# Substitutions in a nanobody against an Acinetobacter IclR-type protein

The target was an HTH iclR-type domain-containing protein from Acinetobacter.

Target sequence: MNPNQKSVSNQVLAVGRTIGVLKFAVNETKPFQVSDVAKSVNDVNSFTVLRYIKTLIELGYIEKTTCFKYQATSLAKELINVSH

Starting nanobody, numbered sequentially along the chain: QVQLVESGGGLVQVGGSLRLSCVVSGSISSLGLMGWYRQAPGKRREMVADIARLGLTKYAGSVKGRFTISRDNAKKTSYLQMNNVKPEDTGVYYCRLLTWGDYWGQGTQVTVSS

Predicted starting complex, target first:
């Protein structure tokens, strides 16, 4: 990669990583933890994963359940899974 | 301290229209998912409509095409426009806010009469 692509890569990575977290959440059948996502989404630590989860909660696509666990909302499933 | 207050409920004739409003007040950092649920006597509370912060919606099959959910984030308000109401739409309508917590209003009665 040439030097002129660094800033574009950083911006694209955050979007792609957030979409990855959302897709992980929609595919889970039970509540999950930040560490579960961090294992599935490469190159992203748990602190950064938590920031993406926070954003998705504020958009209405993830909800916090009890005790540091999360799950996709019905709207996230609607957004990702158009059909079976 | 977060409060959700529904308004706009009442008596409506079959085939008529009614608009419900829900205002969120108190210390809240984000609005998240807003929704409307309903409960008829002797039945479980059921989802009517959900709306994401940026406007994606989902409806129960029984109301699709007749009801419309919307929101005004600046006013911290959600709306449920109920058109072509049917007797089975009778019940207590609750607004919901799902964000960092799960918050519910006290409910507003909608009664559909023939």
């Amino acid at each position: 990669m040439n030097p002129n692509q660094k800033s574009v890569s950083n911006q694209v990575l955050a979007v792609g990583r957030t979409i990855g977290v959302l897709k992980f959440a929609v595919n889970e059948t039970k509540p999950f933890q930040v560490s579960d996502v961090a294992k599935s989404v490469n190159d992203v630590n748990s602190f950064t994963v938590l920031r993406y989860i926070k954003t998705l909660i504020e958009l209405g696509y993830i909800e916090k359940t009890t005790c540091f666990k999360y799950q996709a909302t019905s709207l996230a499933k609607e957004l990702i899974n158009v059909s079976h | 301290q977060v409060q959700l207050v529904e308004s706009g409920g009442g008596l409506v004739q079959v085939g008529g229209s009614l608009r419900l409003s829900c205002v969120v007040s108190g210390s809240i950092s984000s609005l998240g998912l807003m929704g409307w649920y309903r409960q008829a006597p002797g039945k479980r509370r059921e989802m009517v409509a959900d709306i994401a912060r940026l406007g994606l919606t989902k409806y129960a099959g029984s109301v699709k095409g007749r009801f419309t959910i919307s929101r005004d984030n600046a006013k911290k308000t959600s709306y449920l426009q109920m058109n072509n109401v049917k007797p089975e739409d009778t019940g207590v309508y609750y607004c919901r806010l799902l964000t960092w917590g799960d918050y519910w209003g006290q409910g507003t009665q909608v009664t559909v009469s023939s």

All structures and binding effects here came from computation, not measurement.

## Step 1: L33Q+I51W+L98K

The starting nanobody served as the reference, the best design so far. Its CDR1 residue Leu33 lay against target Gly60, Thr73 and Leu75, Ile51 in CDR2 grazed target Leu75, and Leu98 in CDR3 rested on target Glu63. The variant was predicted to be a much worse binder.

It could not be placed reliably on the target. Polar glutamine may have suited the leucine's site poorly, but any of the substitutions could have been responsible.

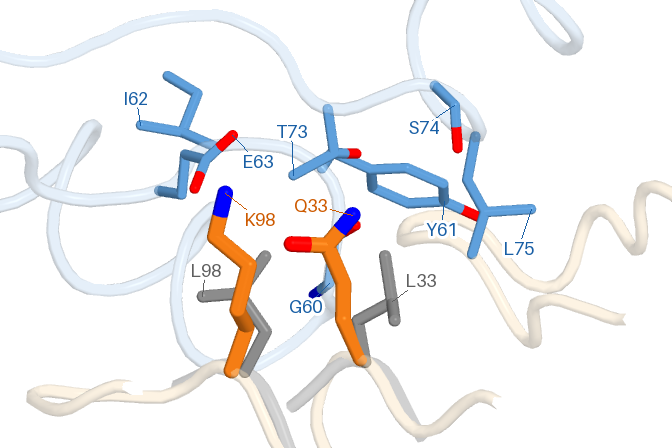
L33Q and L98K overlaid on the reference pose near target Gly60, Glu63, Thr73 and Leu75, with old side chains gray, new ones orange and target residues blue. In every panel, a dashed line is a polar contact in that particular model; the text goes by what most predictions agree on, which may be fewer bonds.

## Step 2: L33I+I51W

Binder Leu33, against target Gly60, Thr73 and Leu75, became its isomer, while Ile51, at the edge of target Leu75, became tryptophan. Checked computationally, the pair looked like a large downgrade.

No dependable complex emerged. Both positions stayed hydrophobic, so shape was the likelier problem, whether isoleucine's branch near the backbone or tryptophan's bulk.

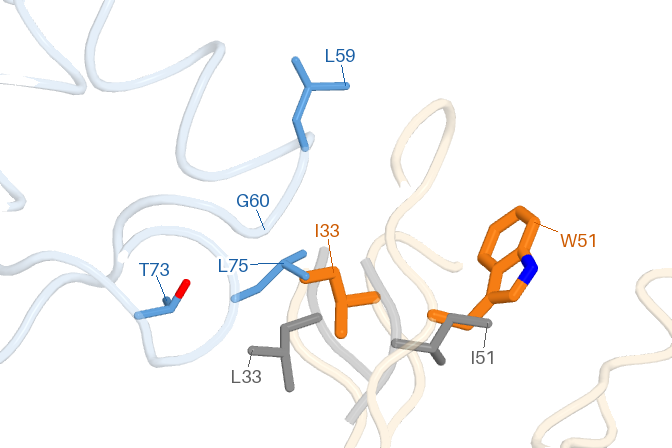
L33I and I51W beside target Leu59, Gly60, Thr73 and Leu75.

## Step 3: R53E+T99V

Binder Arg53 leaned on target Leu59 and shared a backbone hydrogen bond with it, while Thr99 only brushed target Ile57. The variant's predicted affinity came out far behind that of the reference.

Its placement was uncertain. A backbone bond needs no particular side chain, but the new glutamate may have been repelled by nearby target Glu58. The valine's effect could not be separated.

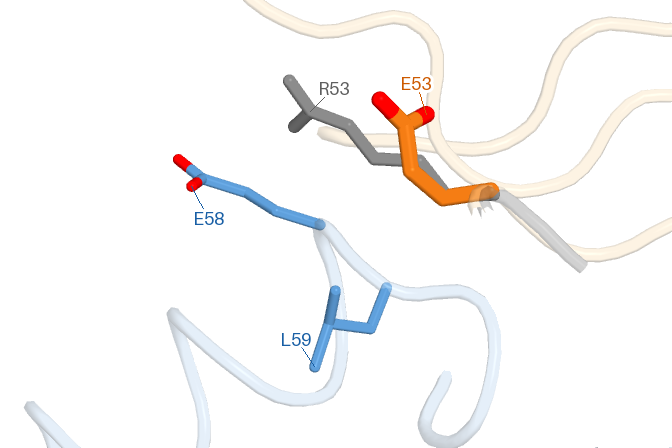
R53E beside target Glu58 and Leu59.

## Step 4: L33I+I51V+L98T

Binder Leu33 covered target Gly60, Thr73 and Leu75, Ile51 skimmed target Leu75, and Leu98 met target Glu63. With these substitutions, modelled affinity decreased sharply.

Ile33 and Val51 kept their predecessors' partners, but Thr98 made no lasting contact. Binder Asp50 lost its hydrogen bond to target Ser74, although Leu56 gained contact with target Leu75. Threonine was probably too short to reach the target, and the lost interactions may have outweighed the new one.

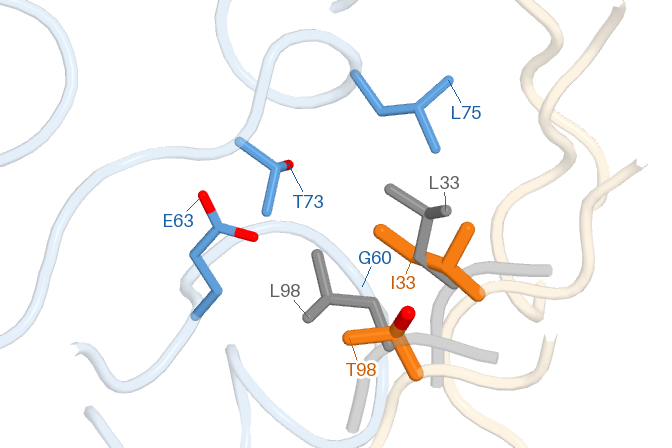
L33I and L98T with target Gly60, Glu63, Thr73 and Leu75.

## Step 5: L56F+K58Q+L98I

Binder Leu56 touched target Leu79, Lys58 lay on target Ser74 and formed a salt bridge with target Glu78, and Leu98 met target Glu63. The prediction for binding was strongly unfavorable.

Without a trustworthy bound structure, the cause stayed open. Phenylalanine could have crowded the target helix, and the other substitutions removed a charge and altered a side chain's branching.

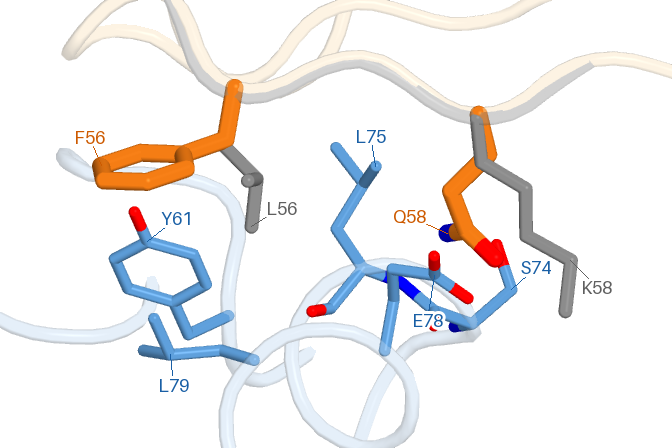
L56F and K58Q overlaid on the reference pose near target Ser74, Leu75, Glu78 and Leu79.

## Step 6: R53L+L98P+W100L

Binder Arg53 held target Leu59 through packing and a backbone bond, Leu98 touched target Glu63, and Trp100 lay across target Lys54 and Ile57. The computed verdict was a heavy loss.

No clear binding mode was found. Proline may have distorted CDR3 by restricting its backbone, and leucine offered far less surface than the tryptophan ring. The result said little about R53L alone.

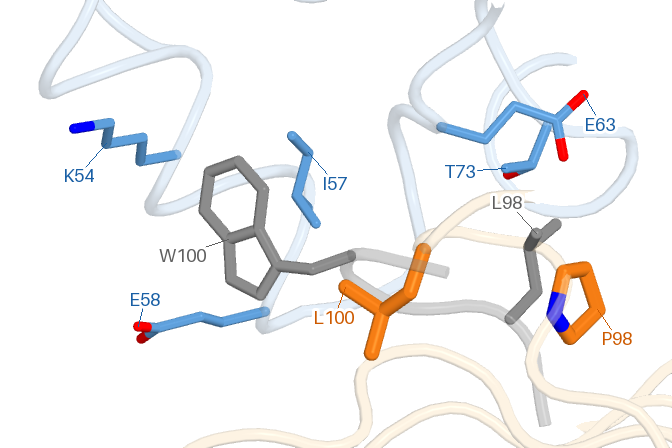
W100L and L98P with target Lys54, Ile57, Glu58 and Glu63.

## Step 7: L33F+D50G+I51L

All three binder residues bordered target Leu75, Ile51 only marginally. Leu33 also touched target Gly60 and Thr73, and Asp50 hydrogen-bonded to target Ser74. This variant was expected to bind much more weakly.

Its contacts could not be assigned with confidence. Glycine removed the aspartate's hydrogen-bonding group, and phenylalanine may have been too large for a site so close to the target backbone.

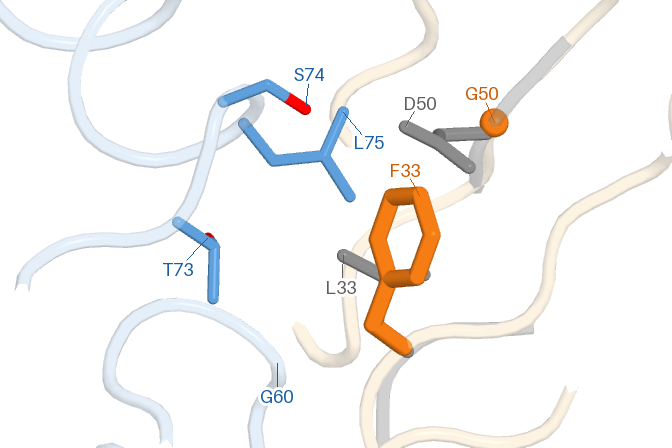
L33F and D50G overlaid on the reference pose near target Gly60, Thr73, Ser74 and Leu75.

## Step 8: L33N+I51W+L54D

Binder Leu54 rested on target Leu59, Leu33 spanned target Gly60, Thr73 and Leu75, and Ile51 just reached the last of these. In silico, the combination looked like a severe downgrade.

The nanobody had no convincing position on the target. Polar groups are costly to remove from water, so asparagine and aspartate probably made poor replacements for interface leucines. Tryptophan's bulk may have added to the cost.

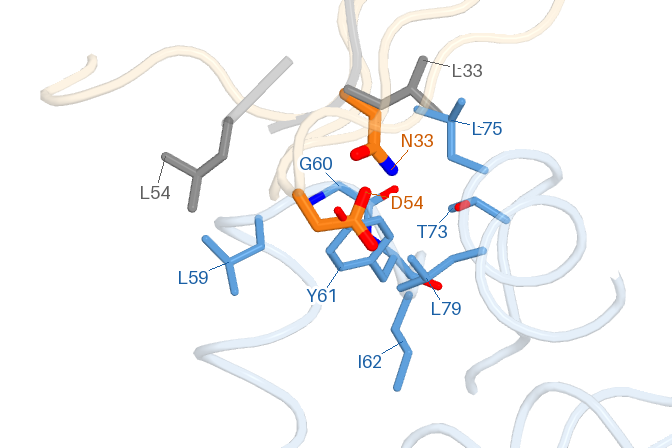
L33N and L54D overlaid on the reference pose near target Leu59, Gly60, Thr73 and Leu75.

## Step 9: R53Y+L98R

Binder Arg53 was packed against and backbone-bonded to target Leu59, while nonpolar Leu98 sat against acidic target Glu63. Predicted affinity came out ahead, and this variant became the reference.

Arg98 formed a salt bridge with target Glu63, and Tyr53 preserved both interactions with target Leu59. Packing on target Leu75 passed from binder Leu33 and Asp50 to Ala52, Leu56 and Lys58, and Asp50 lost its bond to target Ser74. The new charge pair was a plausible source of the gain, though neither substitution was tested alone.

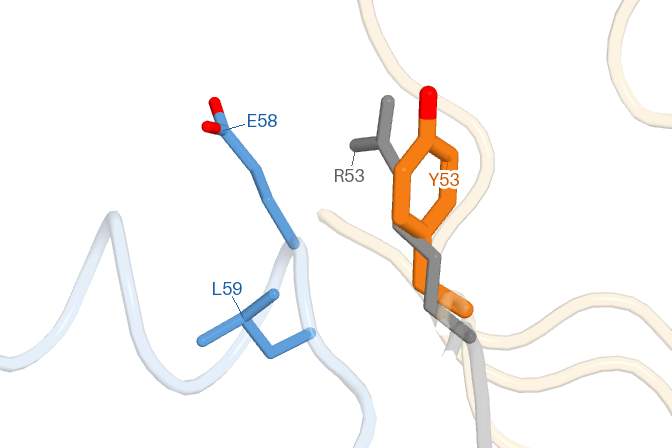
R53Y beside target Glu58 and Leu59.

## Step 10: A52L+L56M

In the new reference, binder Ala52 nestled against target Tyr61 and Leu75, and Leu56 touched target Leu75 and Leu79. After the substitutions, computed affinity fell steeply.

Leu52 kept alanine's partners and added target Gly60, while Met56 retained only target Leu79. The larger residue at 52 may have wedged the surfaces apart, or flexible methionine may have fitted the helix less snugly. An added contact did not guarantee a better fit.

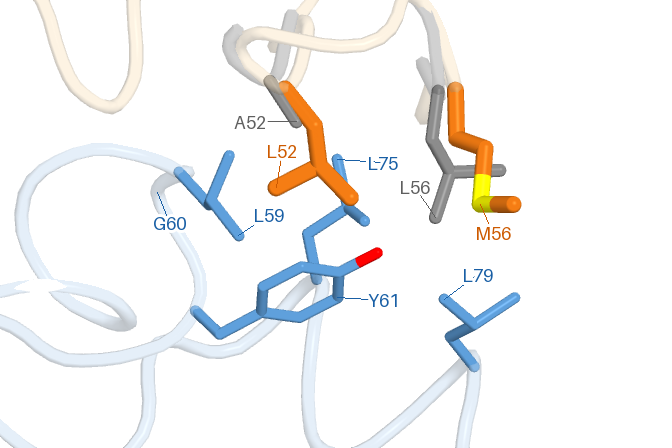
A52L and L56M with target Gly60, Tyr61, Leu75 and Leu79.

## Step 11: A52Y+L54N+T99V

Binder Ala52 faced target Tyr61 and Leu75, Leu54 covered target Leu59, and Thr99 grazed target Ile57. The predicted effect on binding was highly unfavorable.

No reliable arrangement was obtained. As in step 10, the result was consistent with limited room at position 52, although asparagine may also have weakened the hydrophobic contact with target Leu59.

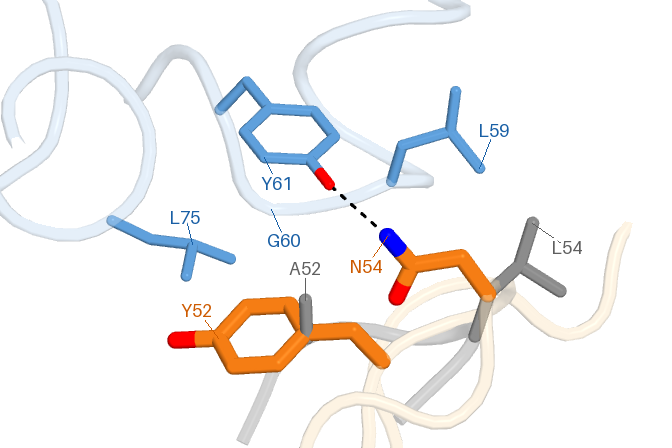
A52Y and L54N with target Leu59, Gly60, Tyr61 and Leu75.

## Step 12: S30D+L31R+Y53L

Binder Ser30 touched target Glu58, which Leu31 hardly reached, and Tyr53 had packing and a backbone bond with target Leu59. The computed verdict was a gain, and all three substitutions entered the reference.

Arg31 lay along target Glu58 and formed a salt bridge with it, while Asp30 had no steady partner. Leu53 touched target Glu58 and Leu59 but lacked the backbone bond. Binder Arg98 added packing against target Glu63, and Ala52 left target Tyr61. Pairing another target glutamate with arginine may have more than repaid the losses.

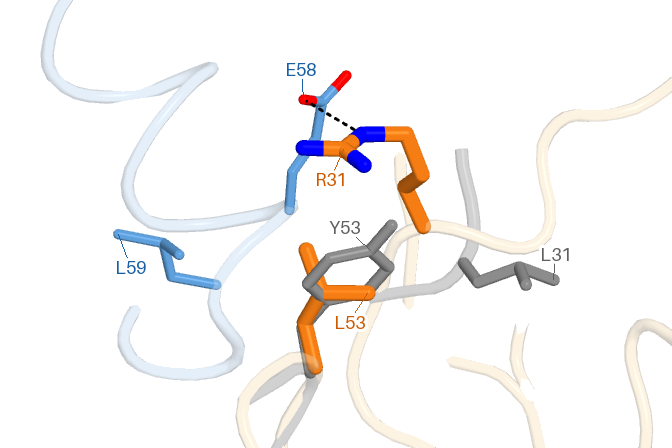
Y53L and L31R beside target Glu58 and Leu59.

## Step 13: G32Q+L33N

Binder Gly32 shared a backbone hydrogen bond with target Glu58, and Leu33 rested on target Gly60 and Thr73. The pair was predicted to give a far poorer binder.

The bound geometry was unresolved. Glycine permits backbone angles that other residues resist, so glutamine may have reshaped CDR1, while asparagine probably packed less well than leucine.

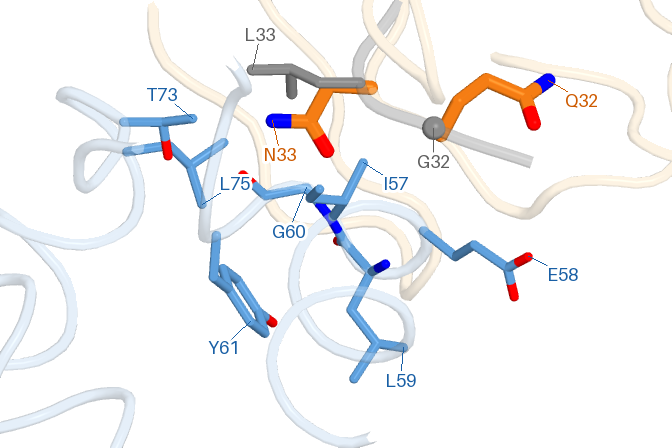
L33N and G32Q overlaid on the reference pose near target Glu58, Gly60 and Thr73.

## Step 14: S29P+K58L+R98P

Binder Ser29 had no stable target contact. Lys58 lay over target Ser74, Leu75 and Glu78, forming a salt bridge with the last, and Arg98 both touched and charge-paired with target Glu63. In the calculation, this looked like a major downgrade.

No credible complex formed. Pro98 could not keep the salt bridge, and either proline might have bent its loop out of shape. The contribution of K58L could not be read from this combination.

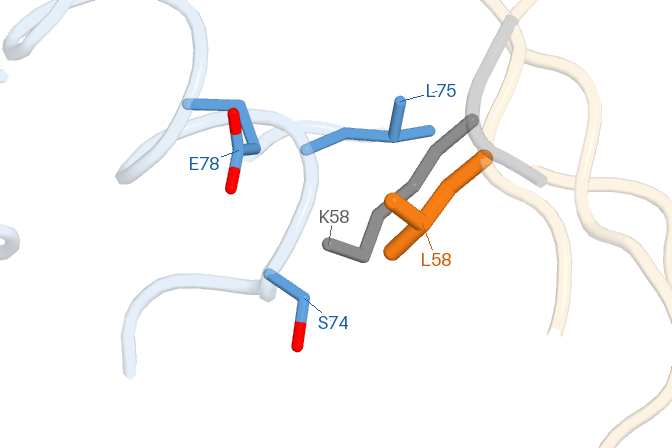
K58L beside target Ser74, Leu75 and Glu78.

## Step 15: D30R+R31P+K58L

Binder Asp30 lacked a steady partner, and Arg31 was packed against and salt-bridged to target Glu58. Lys58 lay on target Ser74, Leu75 and Glu78, pairing with that glutamate. Modelled affinity came out ahead, making this variant the reference.

Arg30 took over the salt bridge to target Glu58, while Pro31 maintained the packing. Binder Leu58 kept lysine's packing partners without its salt bridge, suggesting that nonpolar contact was enough there. Leu53 gained a backbone bond to target Leu59 as Gly32 lost its own to target Glu58. Because K58L was tolerated here, the prolines became the likelier culprits in step 14.

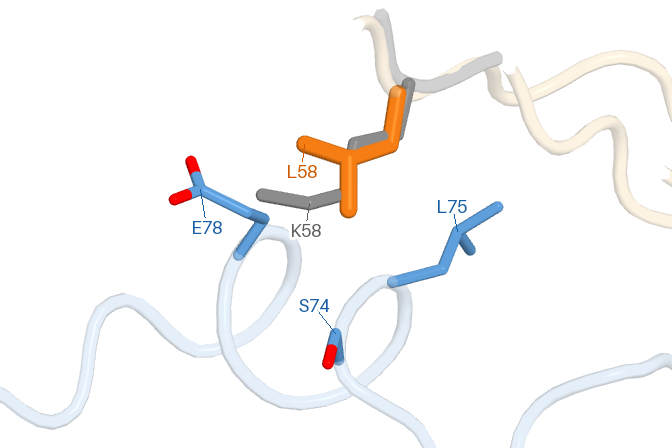
K58L with target Ser74, Leu75 and Glu78.

## Step 16: L33F+L53V+L56I

Binder Leu33 touched target Gly60 and Thr73, Leu53 was packed and backbone-bonded to target Leu59, and Leu56 met target Leu75 and Leu79. With these leucines replaced, expected affinity decreased greatly.

The variant could not be positioned with confidence. Every replacement was hydrophobic, which suggested that size and branching mattered at one or more of these sites.

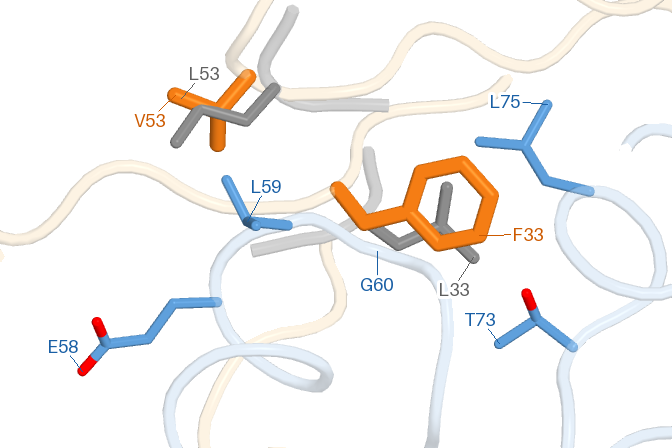
L33F and L53V with target Glu58, Leu59, Gly60 and Thr73.

## Step 17: G32F+L33H+L53D

Binder Gly32 now only skimmed target Ile57 and Glu58, Leu33 covered target Gly60 and Thr73, and Leu53 had both its interactions with target Leu59. The computational call was strongly unfavorable.

No well-defined interface remained to inspect. The rings may have crowded CDR1, and Asp53, like the glutamate in step 3, would have put a negative charge near target Leu59 and acidic Glu58.

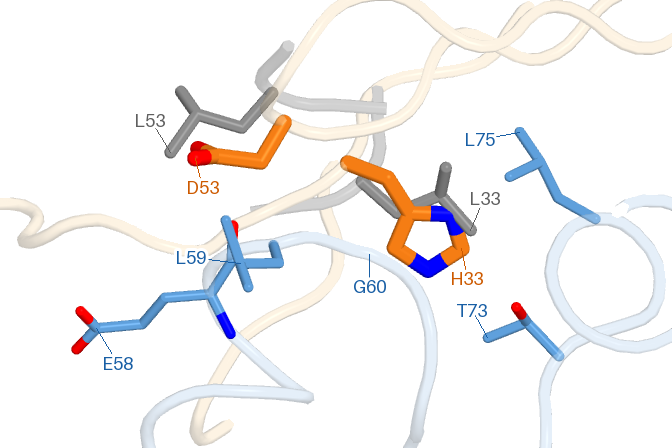
L33H and L53D overlaid on the reference pose near target Glu58, Leu59, Gly60 and Thr73.

## Step 18: P31L+L53A+R98N

Binder Pro31 rested on target Glu58, Leu53 held target Leu59, and Arg98 was packed and salt-bridged against target Glu63. The predicted verdict was a large loss.

Leu31 scarcely reached target Glu58, whereas Ala53 kept both the packing and the backbone bond. Asn98 still touched target Glu63, but the salt bridge passed to binder Arg96. That substitute may have been less effective, or packing may have thinned at 31 and 53; the contacts did not fully explain so large a drop.

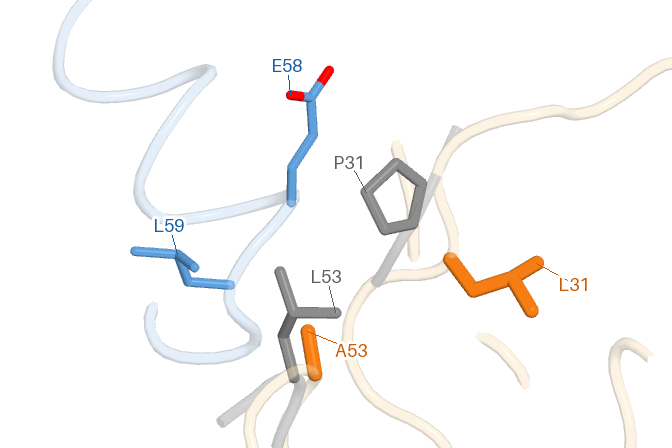
L53A and P31L beside target Glu58 and Leu59.

## Step 19: L56A+L58R

Binder Leu56 lay against target Leu75 and Leu79, and Leu58 against target Ser74, Leu75 and Glu78. The variant was predicted to bind far less well than the reference.

Arg58 kept the packing and added a salt bridge to target Glu78, but Ala56 only grazed target Tyr61 and Leu75. Binder Ala52 regained target Tyr61, while Pro31 lost its packing on target Glu58. The charge pair apparently could not compensate for uncovering the helix's leucines.

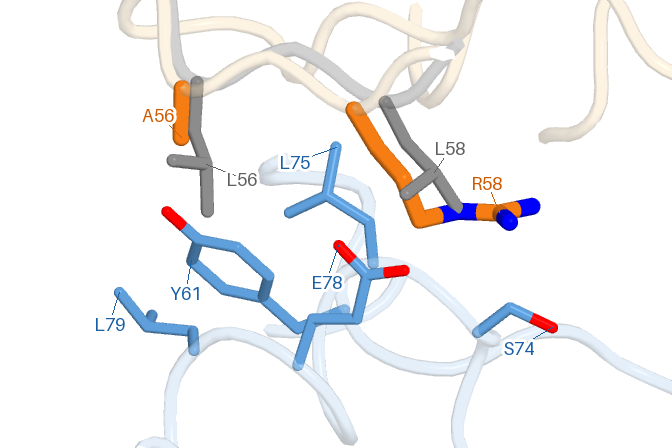
L58R and L56A with target Tyr61, Ser74, Leu75, Glu78 and Leu79.

## The best design and what this target wants

The best design was the reference from step 15, which differed from the start by S30R+L31P+R53L+K58L+L98R. It was predicted to bind far better than the starting nanobody, with a confidently modelled interface.

Final sequence: QVQLVESGGGLVQVGGSLRLSCVVSGSISRPGLMGWYRQAPGKRREMVADIALLGLTLYAGSVKGRFTISRDNAKKTSYLQMNNVKPEDTGVYYCRLRTWGDYWGQGTQVTVSS

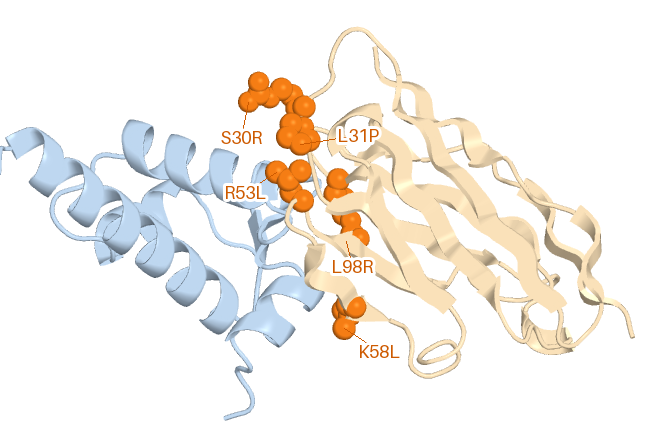
The whole final complex, with the target pale blue, the binder pale orange and side chains that differ from the start as orange spheres.

The predictions favored a leucine-rich interface supported by long, positive side chains. Binder Arg30 paired with target Glu58, and Arg98 with target Glu63. Pro31 also rested on target Glu58, while Trp100 hydrogen-bonded to it and lay against target Lys54. A salt bridge to target Glu78 appeared dispensable.

Nonpolar sites favored closely fitting aliphatic residues. Binder Leu53 and Leu54 covered target Leu59, with a backbone bond from position 53 that several side chains could support. Leu33 fitted target Gly60 and Thr73, while small Ala52 joined Leu56 and Leu58 around target Leu75, and Leu56 extended to target Leu79.

The predictions disfavored every variant that replaced binder Gly32, Leu33, Ile51, Leu56 or Trp100, enlarged Ala52, made position 53 acidic or 54 polar, or put proline or a short polar residue at 98. Because substitutions always came in groups, these preferences remained inferences about the individual positions.